# Side-chain lessons from a minibinder for a DUF2294 protein

The target is a DUF2294 domain-containing protein from a Deltaproteobacteria bacterium.

Target sequence: MGEFTRTKGEIEAAISEAIVRFEIDYMGRGPKEARSYIVEDIILVRLKGMLTPAEQHLTKTADGVDLIKKMRATIIDSARAEFSRVITNTTGIAVRDILTDISTDTGERIFVFILDRNLGRELTRKMSP

Starting binder sequence: SKKYIEEKMKELESVLEFFDQYKKILEKLGIDDEELEEMFEKFMEEKRKEIEELEEEEEEEEQ

Backbone model:
């Protein structure tokens, strides 16, 4: 029943759960919703409800937006190795790069994890008779 | 106007709460980033000066 029997959807859910847990541990609070998508050799993670009430107030000015983005980027940059490990522990695949930003307009954060292997194709081949 | 100044003071208070929240997170994680601290201080100083200028203008108009 181990990793060799997991569906794409089960792996996507496991990624979402791991990222949410990590956000809570690192930021003290998690997103309101998380969804993950495996597309070829990348994993897209979409987190909603990321901004606190204080941050939502600050987004009313360009300077406030810049400050929020810099603060959150600083924390993410300090934790890049840990994010990579979360993905590798969940998928078994090394991460080459992480692209991420937060939208202050929507309160969402997007991660794109670039993998060393094509997980999407590997999962399709496993599911084919 | 007095209402406008009050709204700017509320913005400052919200910025202080933002800094407090993230400062605690940075301390918990052991992050020490001088550039970020300088950005915080510069932003706060600019907001304080803006409020002071508005208060001075209001006082001058009342005389």
């Amino acid at each position: 029943m181990g990793e060799f029997t997991r569906t794409k959807g089960e792996i996507e859910a496991a990624i979402s759960e791991a990222i949410v847990r990590f956000e809570i541990d690192y930021m003290g609070r998690g997103p309101k919703e998380a969804r993950s998508y495996i597309v070829e050799d990348i994993i897209l993670v979409r987190l909603k409800g990321m901004l606190t009430p204080a941050e939502q107030h600050l987004t009313k000015t360009a300077d406030g937006v810049d400050l929020i983005k810099k603060m959150r980027a600083t924390i993410i940059d300090s934790a890049r190795a840990e994010f990579s490990r979360v993905i590798t522990n969940t998928t078994g695949i090394a991460v080459r790069d992480i692209l991420t930003d937060i939208s202050t307009d929507t309160g969402e954060r997007i991660f794109v994890f670039i993998l060393d292997r094509n997980l999407g194709r590997e999962l399709t081949r496993k599911m084919s008779p | 106007s007095k209402k406008y100044i009050e709204e700017k003071m509320k913005e400052l208070e919200s910025v202080l709460e933002f800094f407090d929240q993230y400062k605690k997170i940075l301390e918990k994680l052991g992050i020490d980033d001088e550039e970020l601290e300088e950005m915080f201080e510069k932003f706060m100083e600019e907001k304080r000066k803006e409020i002071e200028e508005l208060e001075e203008e209001e006082e001058e108009e009342e005389q």

Every structure and outcome here is a computational prediction, with nothing measured in a lab.

## 1. D33G

Q: The binder's loop residue D33 rests against target T74. What happens when glycine removes its side chain?

A: The replacement is predicted to be tolerated. G33 makes no lasting contact with the target, which suggests that the aspartate contributes little here. With no gain, the starting design remains the parent sequence, the best design so far and the basis for the next variant.

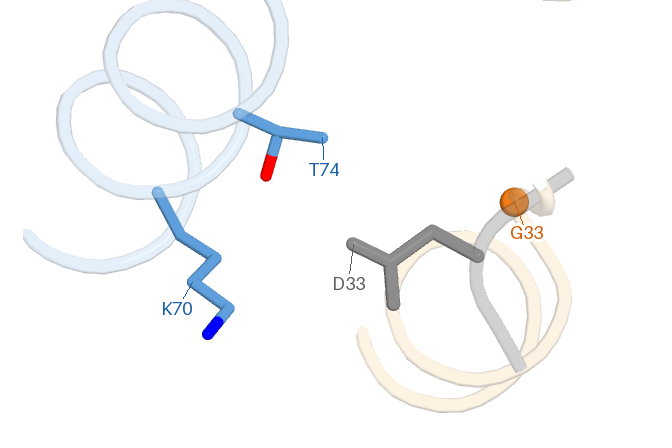
D33G near target K70 and T74, with the old side chain in gray, the new residue in orange and the target's residues in blue. The close-ups each come from a single predicted structure, whose polar contacts are dashed; the discussion ignores those that don't recur across predictions.

## 2. V15Y

Q: V15, in the binder's first helix, touches target L58. How does a much larger tyrosine fare?

A: Predicted binding is about the same, so the parent sequence keeps valine. Y15 reaches target H57 as well as L58, and binder I25 picks up target I75. There seems to be room for a ring, but touching more of the target does not automatically improve a design.

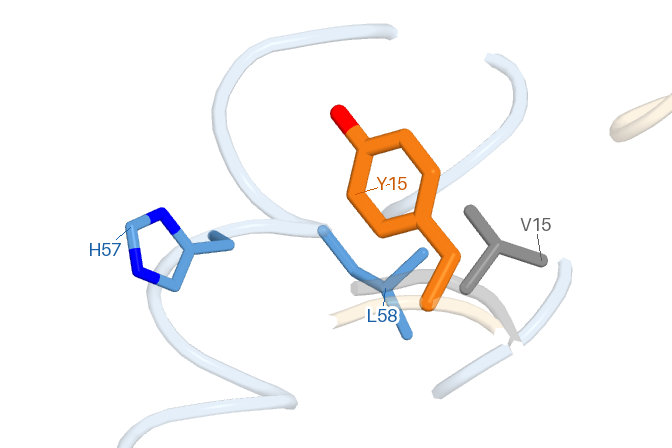
V15Y beside target H57 and L58.

## 3. I31W

Q: In the binder's loop, I31 lies against target I75 and S78. What does tryptophan do here?

A: It is predicted to weaken binding and is dropped. The complex cannot be modelled reliably, so the new contacts are unknown. One possibility is that the broad, rigid indole ring needs more space than this spot offers.

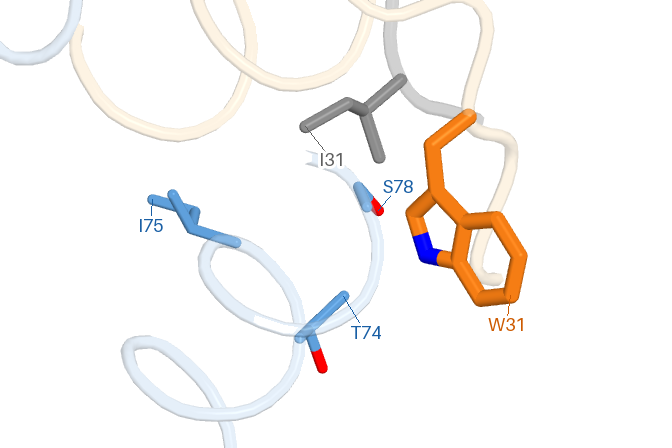
I31W with target T74, I75 and S78.

## 4. I25A

Q: I25, in the binder's first helix, meets target M27. What follows from trimming it to alanine?

A: The change is predicted to be damaging, and isoleucine stays. No dependable binding arrangement emerges. Isoleucine and methionine are well-matched nonpolar partners, and alanine's lone methyl group is probably too short to maintain that contact.

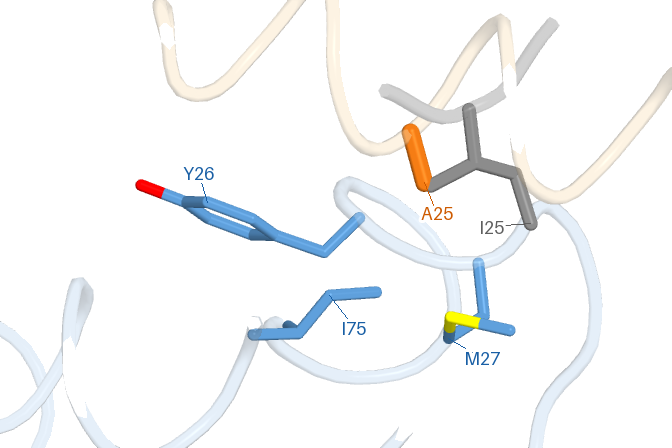
I25A alongside target Y26, M27 and I75.

## 5. M39F

Q: M39, in the binder's second helix, leans on target K70. How does phenylalanine compare?

A: Weaker binding is predicted, so the parent sequence is unchanged. The binder's placement becomes too uncertain to read contacts from. Both residues are hydrophobic, but flexible methionine may follow the lysine's carbon chain in a way that a stiff ring cannot.

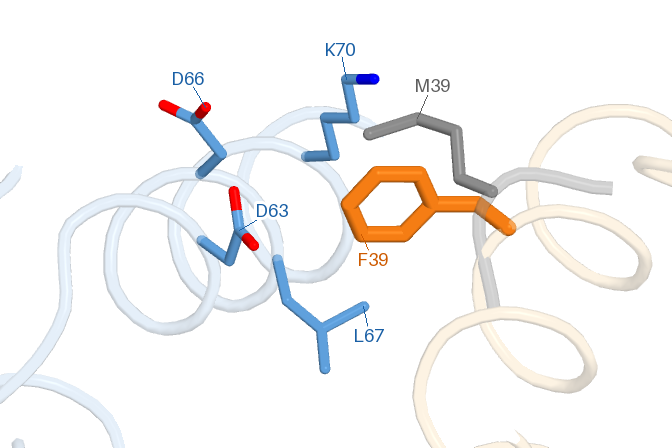
M39F among target D63, D66, L67 and K70.

## 6. I31N

Q: What if the binder's I31, which touches target I75 and S78, becomes a polar asparagine?

A: This variant is predicted to be neutral and is not carried forward. N31 sits against target S78 and hydrogen-bonds to it. Meanwhile, binder I25 gains target I75, and binder L29 gains target S78 and A79. Taken with the tryptophan result, this suggests that size matters more than hydrophobicity at position 31.

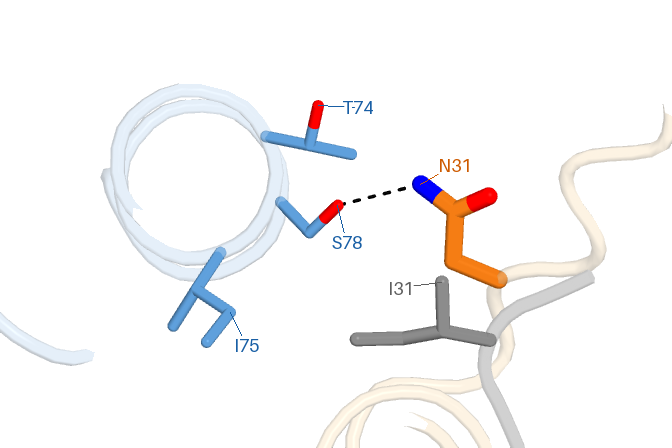
I31N next to target T74, I75 and S78.

## 7. K28R, L36Q and F40H

Q: Binder K28, in the first helix, hydrogen-bonds to the backbone of target D25. In the second helix, L36 contacts target K70 and M71, while F40 contacts target L67 and M71. What do K28R, L36Q and F40H do together?

A: The combination is predicted to weaken binding and is discarded, with no trustworthy model of the complex. Arginine preserves the positive charge, whereas glutamine and histidine bring polar groups to a largely nonpolar surface. Burying those groups could be costly, although no single replacement can be blamed.

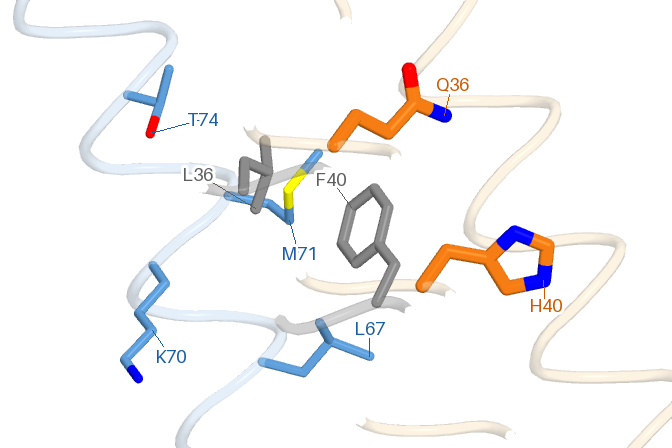
L36Q and F40H with target L67, K70, M71 and T74.

## 8. L36V

Q: The binder's L36 lies against target K70 and M71. What is the effect of a shorter valine?

A: L36V is predicted to strengthen binding and enters the parent sequence. V36 keeps both partners, and binder D33 gains a hydrogen bond to target T74. The smaller side chain may let the neighboring loop settle differently while keeping the contact nonpolar.

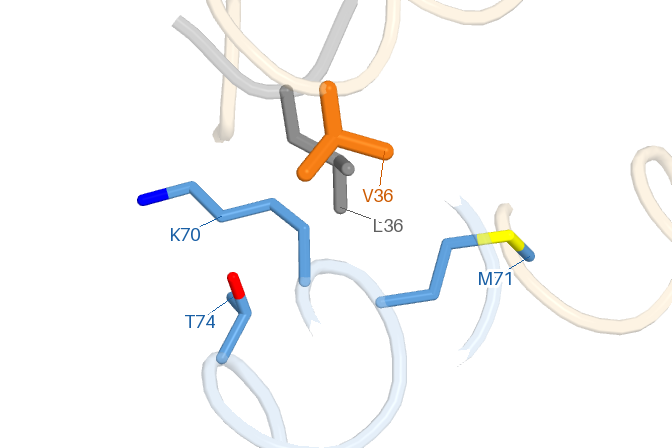
L36V facing target K70, M71 and T74.

## 9. F43V

Q: Farther along the binder's second helix, F43 now touches target L58, D63 and G64. What happens with valine in place of the ring?

A: The replacement is predicted to be advantageous, and it joins V36 in the parent sequence. V43 contacts target D63 and L67, while binder K42 forms a new salt bridge with that same aspartate. Removing bulk plausibly helps the opposite charges approach each other.

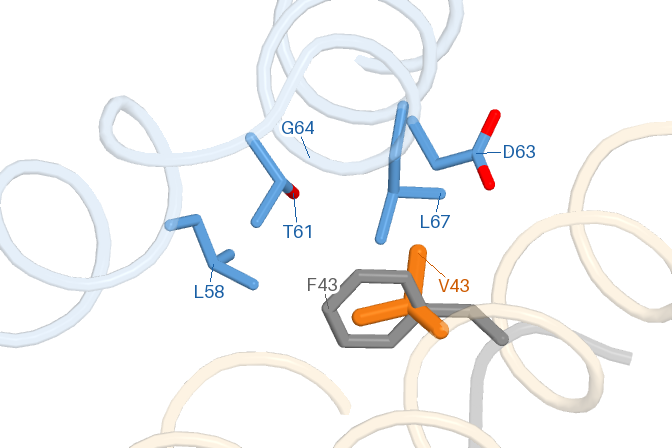
F43V amid target L58, T61, D63, G64 and L67.

## 10. F18L, Y22V and E46K

Q: In the binder's first helix, F18 touches target A54, E55 and M71, and Y22 touches target M71 and I75. In the second, E46 sits against the similarly charged target D63. How do F18L, Y22V and E46K fare as a set?

A: They are predicted to weaken binding greatly, and none is kept. The modelling yields no reliable bound structure. Lysine should in principle suit a nearby aspartate, but shrinking both aromatic residues may remove too much packing around target M71. This variant alone cannot separate the effects.

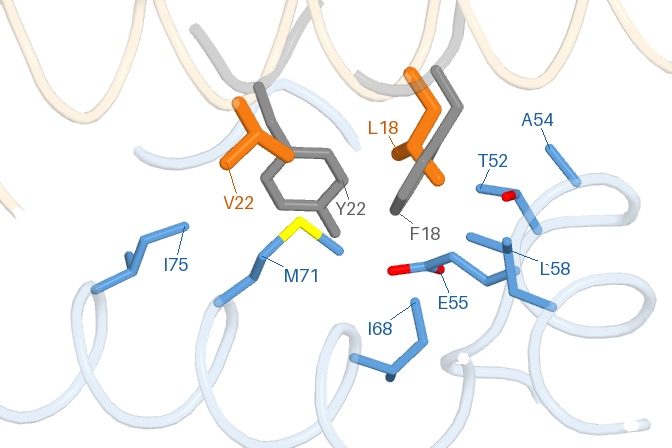
F18L and Y22V with target residues including A54, E55, M71 and I75.

## 11. F18L

Q: What does F18L do alone, given that the binder's phenylalanine touches target A54, E55 and M71?

A: By itself it is predicted to be tolerated, leaving the parent sequence as it is. L18 retains target A54 and E55 but loses M71. The ring appears dispensable, so the previous variant's damage probably comes from Y22V, E46K or an interaction among the replacements.

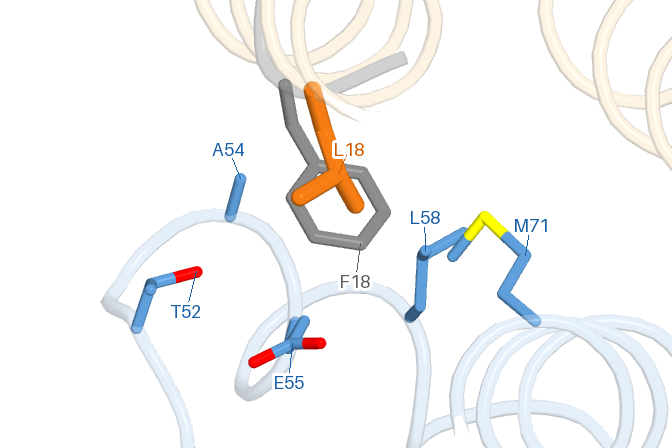
F18L near target T52, A54, E55, L58 and M71.

## 12. D33N

Q: Binder D33 now has a salt bridge to target K70 and a hydrogen bond to target T74. What happens when asparagine removes the charge?

A: Little change in binding is predicted, and aspartate stays. N33 touches target T74 and keeps the hydrogen bond, but the salt bridge goes, as does the packing of binder E35 against target K70. Binder K8 also loses its closeness to the like-charged target K60. These shifts may offset each other, though the glycine result also points to an undemanding position.

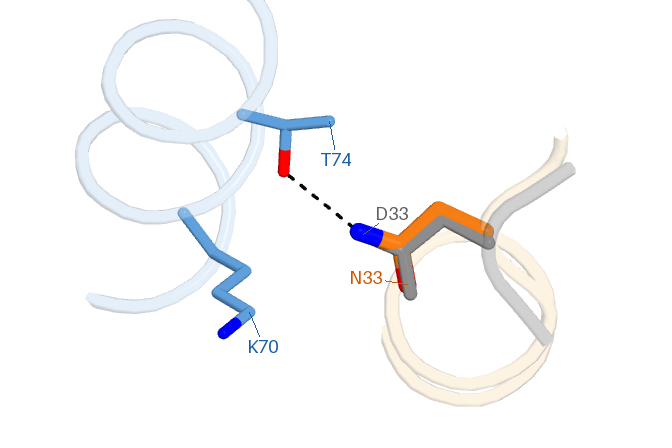
D33N beside target K70 and T74.

## 13. I31Y

Q: The binder's I31 currently rests on target T74 and S78. How does tyrosine, with its ring and hydroxyl group, compare?

A: It is predicted to be severely damaging and is rejected. No credible placement of the binder is available to inspect. Since tryptophan also fares poorly while asparagine is tolerated, aromatic bulk is a likelier problem than polarity.

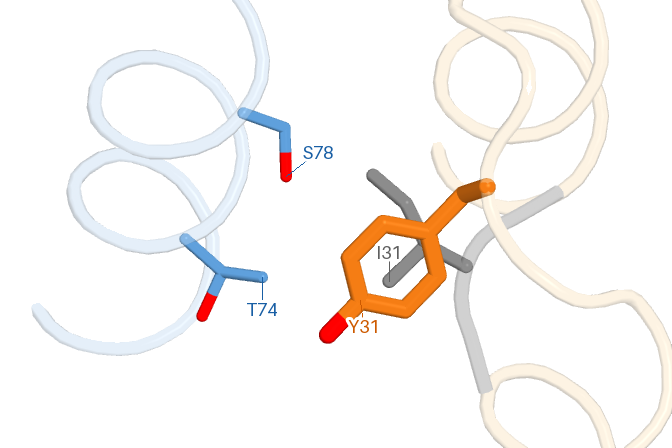
I31Y with target T74 and S78.

## 14. F18L, V36L and K47T

Q: Binder F18 contacts target A54, E55 and M71, and binder V36 contacts target K70 and M71. K47, in the binder's second helix, only grazes target L58. What comes of combining F18L, V36L and K47T?

A: Together they are predicted to strengthen binding, and all three enter the parent sequence, returning position 36 to leucine. L18 touches target A54 and E55, L36 adds target T74, and T47 has no persistent partner. Target H57 gains a hydrogen bond from binder E11 and contacts from binder L12 and V15. In exchange, binder F19 loses target M71, binder Y22 loses target I75, and binder D33 loses its hydrogen bond to target T74.

The first helix may be settling toward target H57, but credit cannot be assigned. F18L alone looks neutral, V36L reverses an earlier gain, and K47T is not tested separately. A residue's value may depend on the sequence around it.

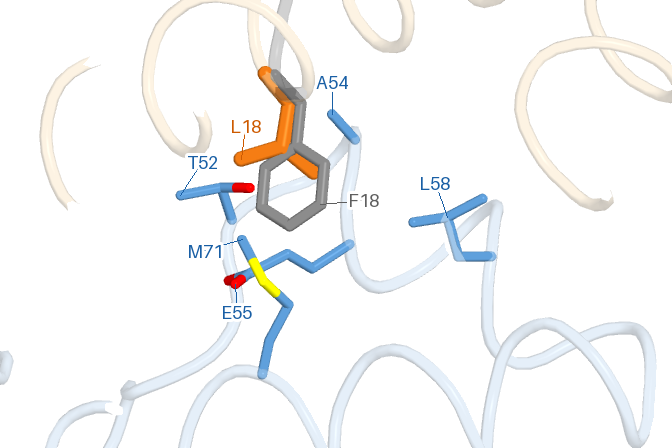
F18L alongside target T52, A54, E55, L58 and M71.

## 15. L26V

Q: L26, late in the binder's first helix, touches target M71. What does shortening it to valine do?

A: Predicted binding holds about level, so leucine remains. V26 still reaches the methionine, suggesting that either aliphatic side chain can supply this contact.

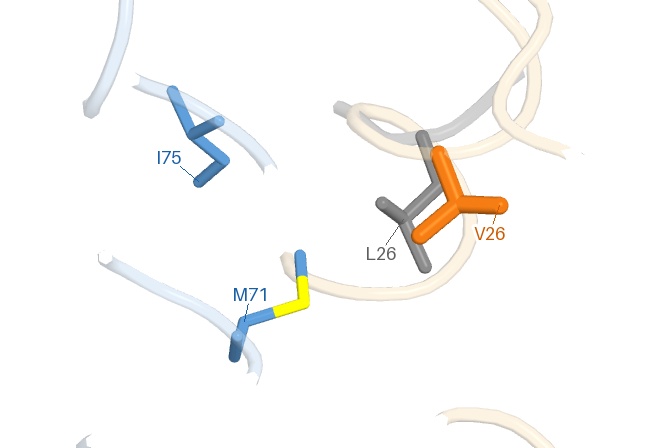
L26V near target M71 and I75.

## 16. L18V, I25V and L36K

Q: Binder L18 meets target A54 and E55, binder I25 meets target M27 and I75, and binder L36 meets target K70, M71 and T74. What is the joint effect of L18V, I25V and L36K?

A: Much weaker binding is predicted, and the variant is set aside. V18 adds target L58 and M71, while V25 keeps its partners. K36 loses target M71, hydrogen-bonds to T74 and lies against K70. Elsewhere, binder S14 and E17 gain contacts around target A54, but binder E11 loses its hydrogen bond to target H57 and its salt bridge to target K60.

Placing a positive charge against target K70 at the expense of nonpolar packing is a plausible cause, though the valines could also contribute.

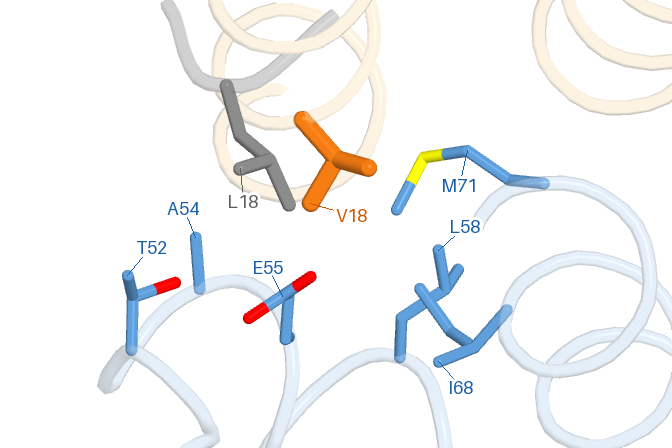
L18V with target residues including A54, E55, L58 and M71.

## 17. E11R

Q: E11, in the binder's first helix, touches and hydrogen-bonds to target H57 and forms a salt bridge with target K60. What happens when arginine reverses its charge?

A: The reversal is predicted to be tolerated, but it is not adopted. R11 still lies against the histidine without either polar interaction, and binder K8 is no longer close to target K60. Those polar links may be worth little, as is common where water competes for them.

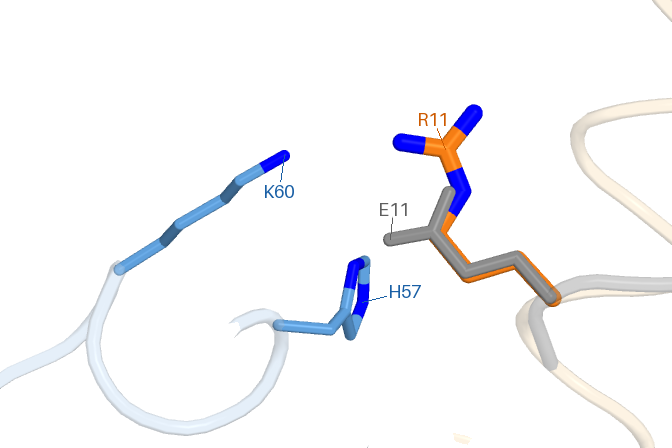
E11R facing target H57 and K60.

## 18. F40L

Q: F40, in the binder's second helix, rests on target L67. How does leucine perform there?

A: F40L is predicted to be advantageous and becomes part of the parent sequence. L40 keeps the contact, and binder Y22 now reaches target L67 too. A smaller, still hydrophobic side chain may let both helices fit around this target leucine.

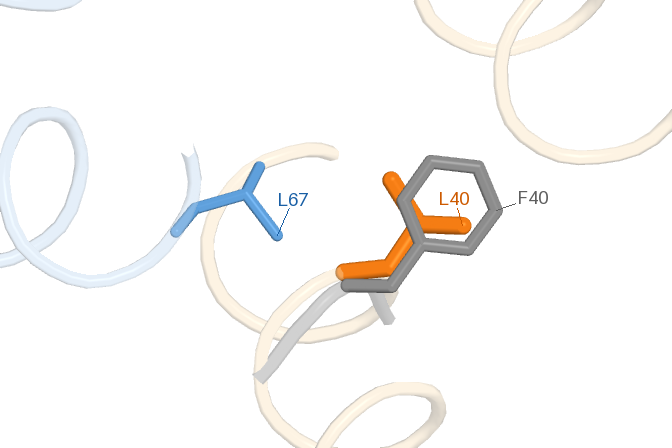
F40L beside target L67.

## The resulting design

The best design overall carries F18L, F40L, F43V and K47T. It is predicted to bind far better than the starting design, and its interface is modelled with confidence.

Final binder sequence: SKKYIEEKMKELESVLELFDQYKKILEKLGIDDEELEEMLEKVMEETRKEIEELEEEEEEEEQ

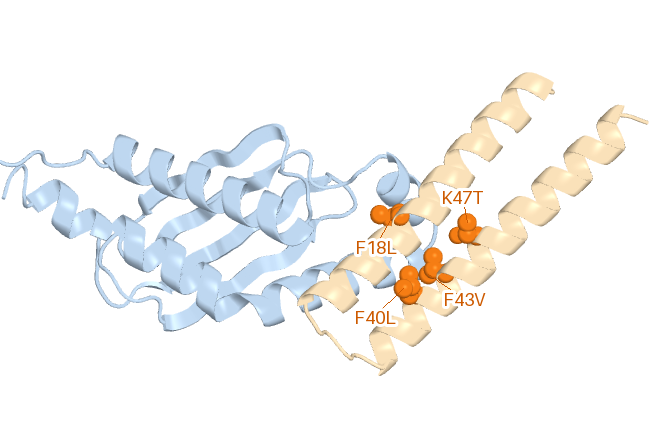
The whole final complex, with the target in pale blue, the binder in pale orange and the side chains that differ from the start as orange spheres.

## What this target wants from a binder

The predictions favor a mostly nonpolar face, spread over two helices, that covers target M27, L58, L67, M71 and I75. The binder's first helix supplies V15, L18, Y22, I25, L26 and L29. Positions 15, 18 and 26 allow some variation in size, while position 25 appears to need more than alanine. Y22 both packs and hydrogen-bonds to target E55, so it looks worth keeping, although it is never changed alone.

On the binder's second helix, the predictions prefer aliphatic residues to phenylalanine: methionine at 39, leucine at 40 and valine at 43. Position 36 suits leucine or valine, depending on context. Around this core, binder E35 pairs with target K70 and binder K42 with target D63, while the charges at binder positions 11 and 33 seem optional.

The predictions argue against large aromatic rings at loop position 31, where isoleucine or asparagine fits. With less certainty, because the evidence comes from combined replacements, they also disfavor polar or charged side chains at binder positions 36 and 40.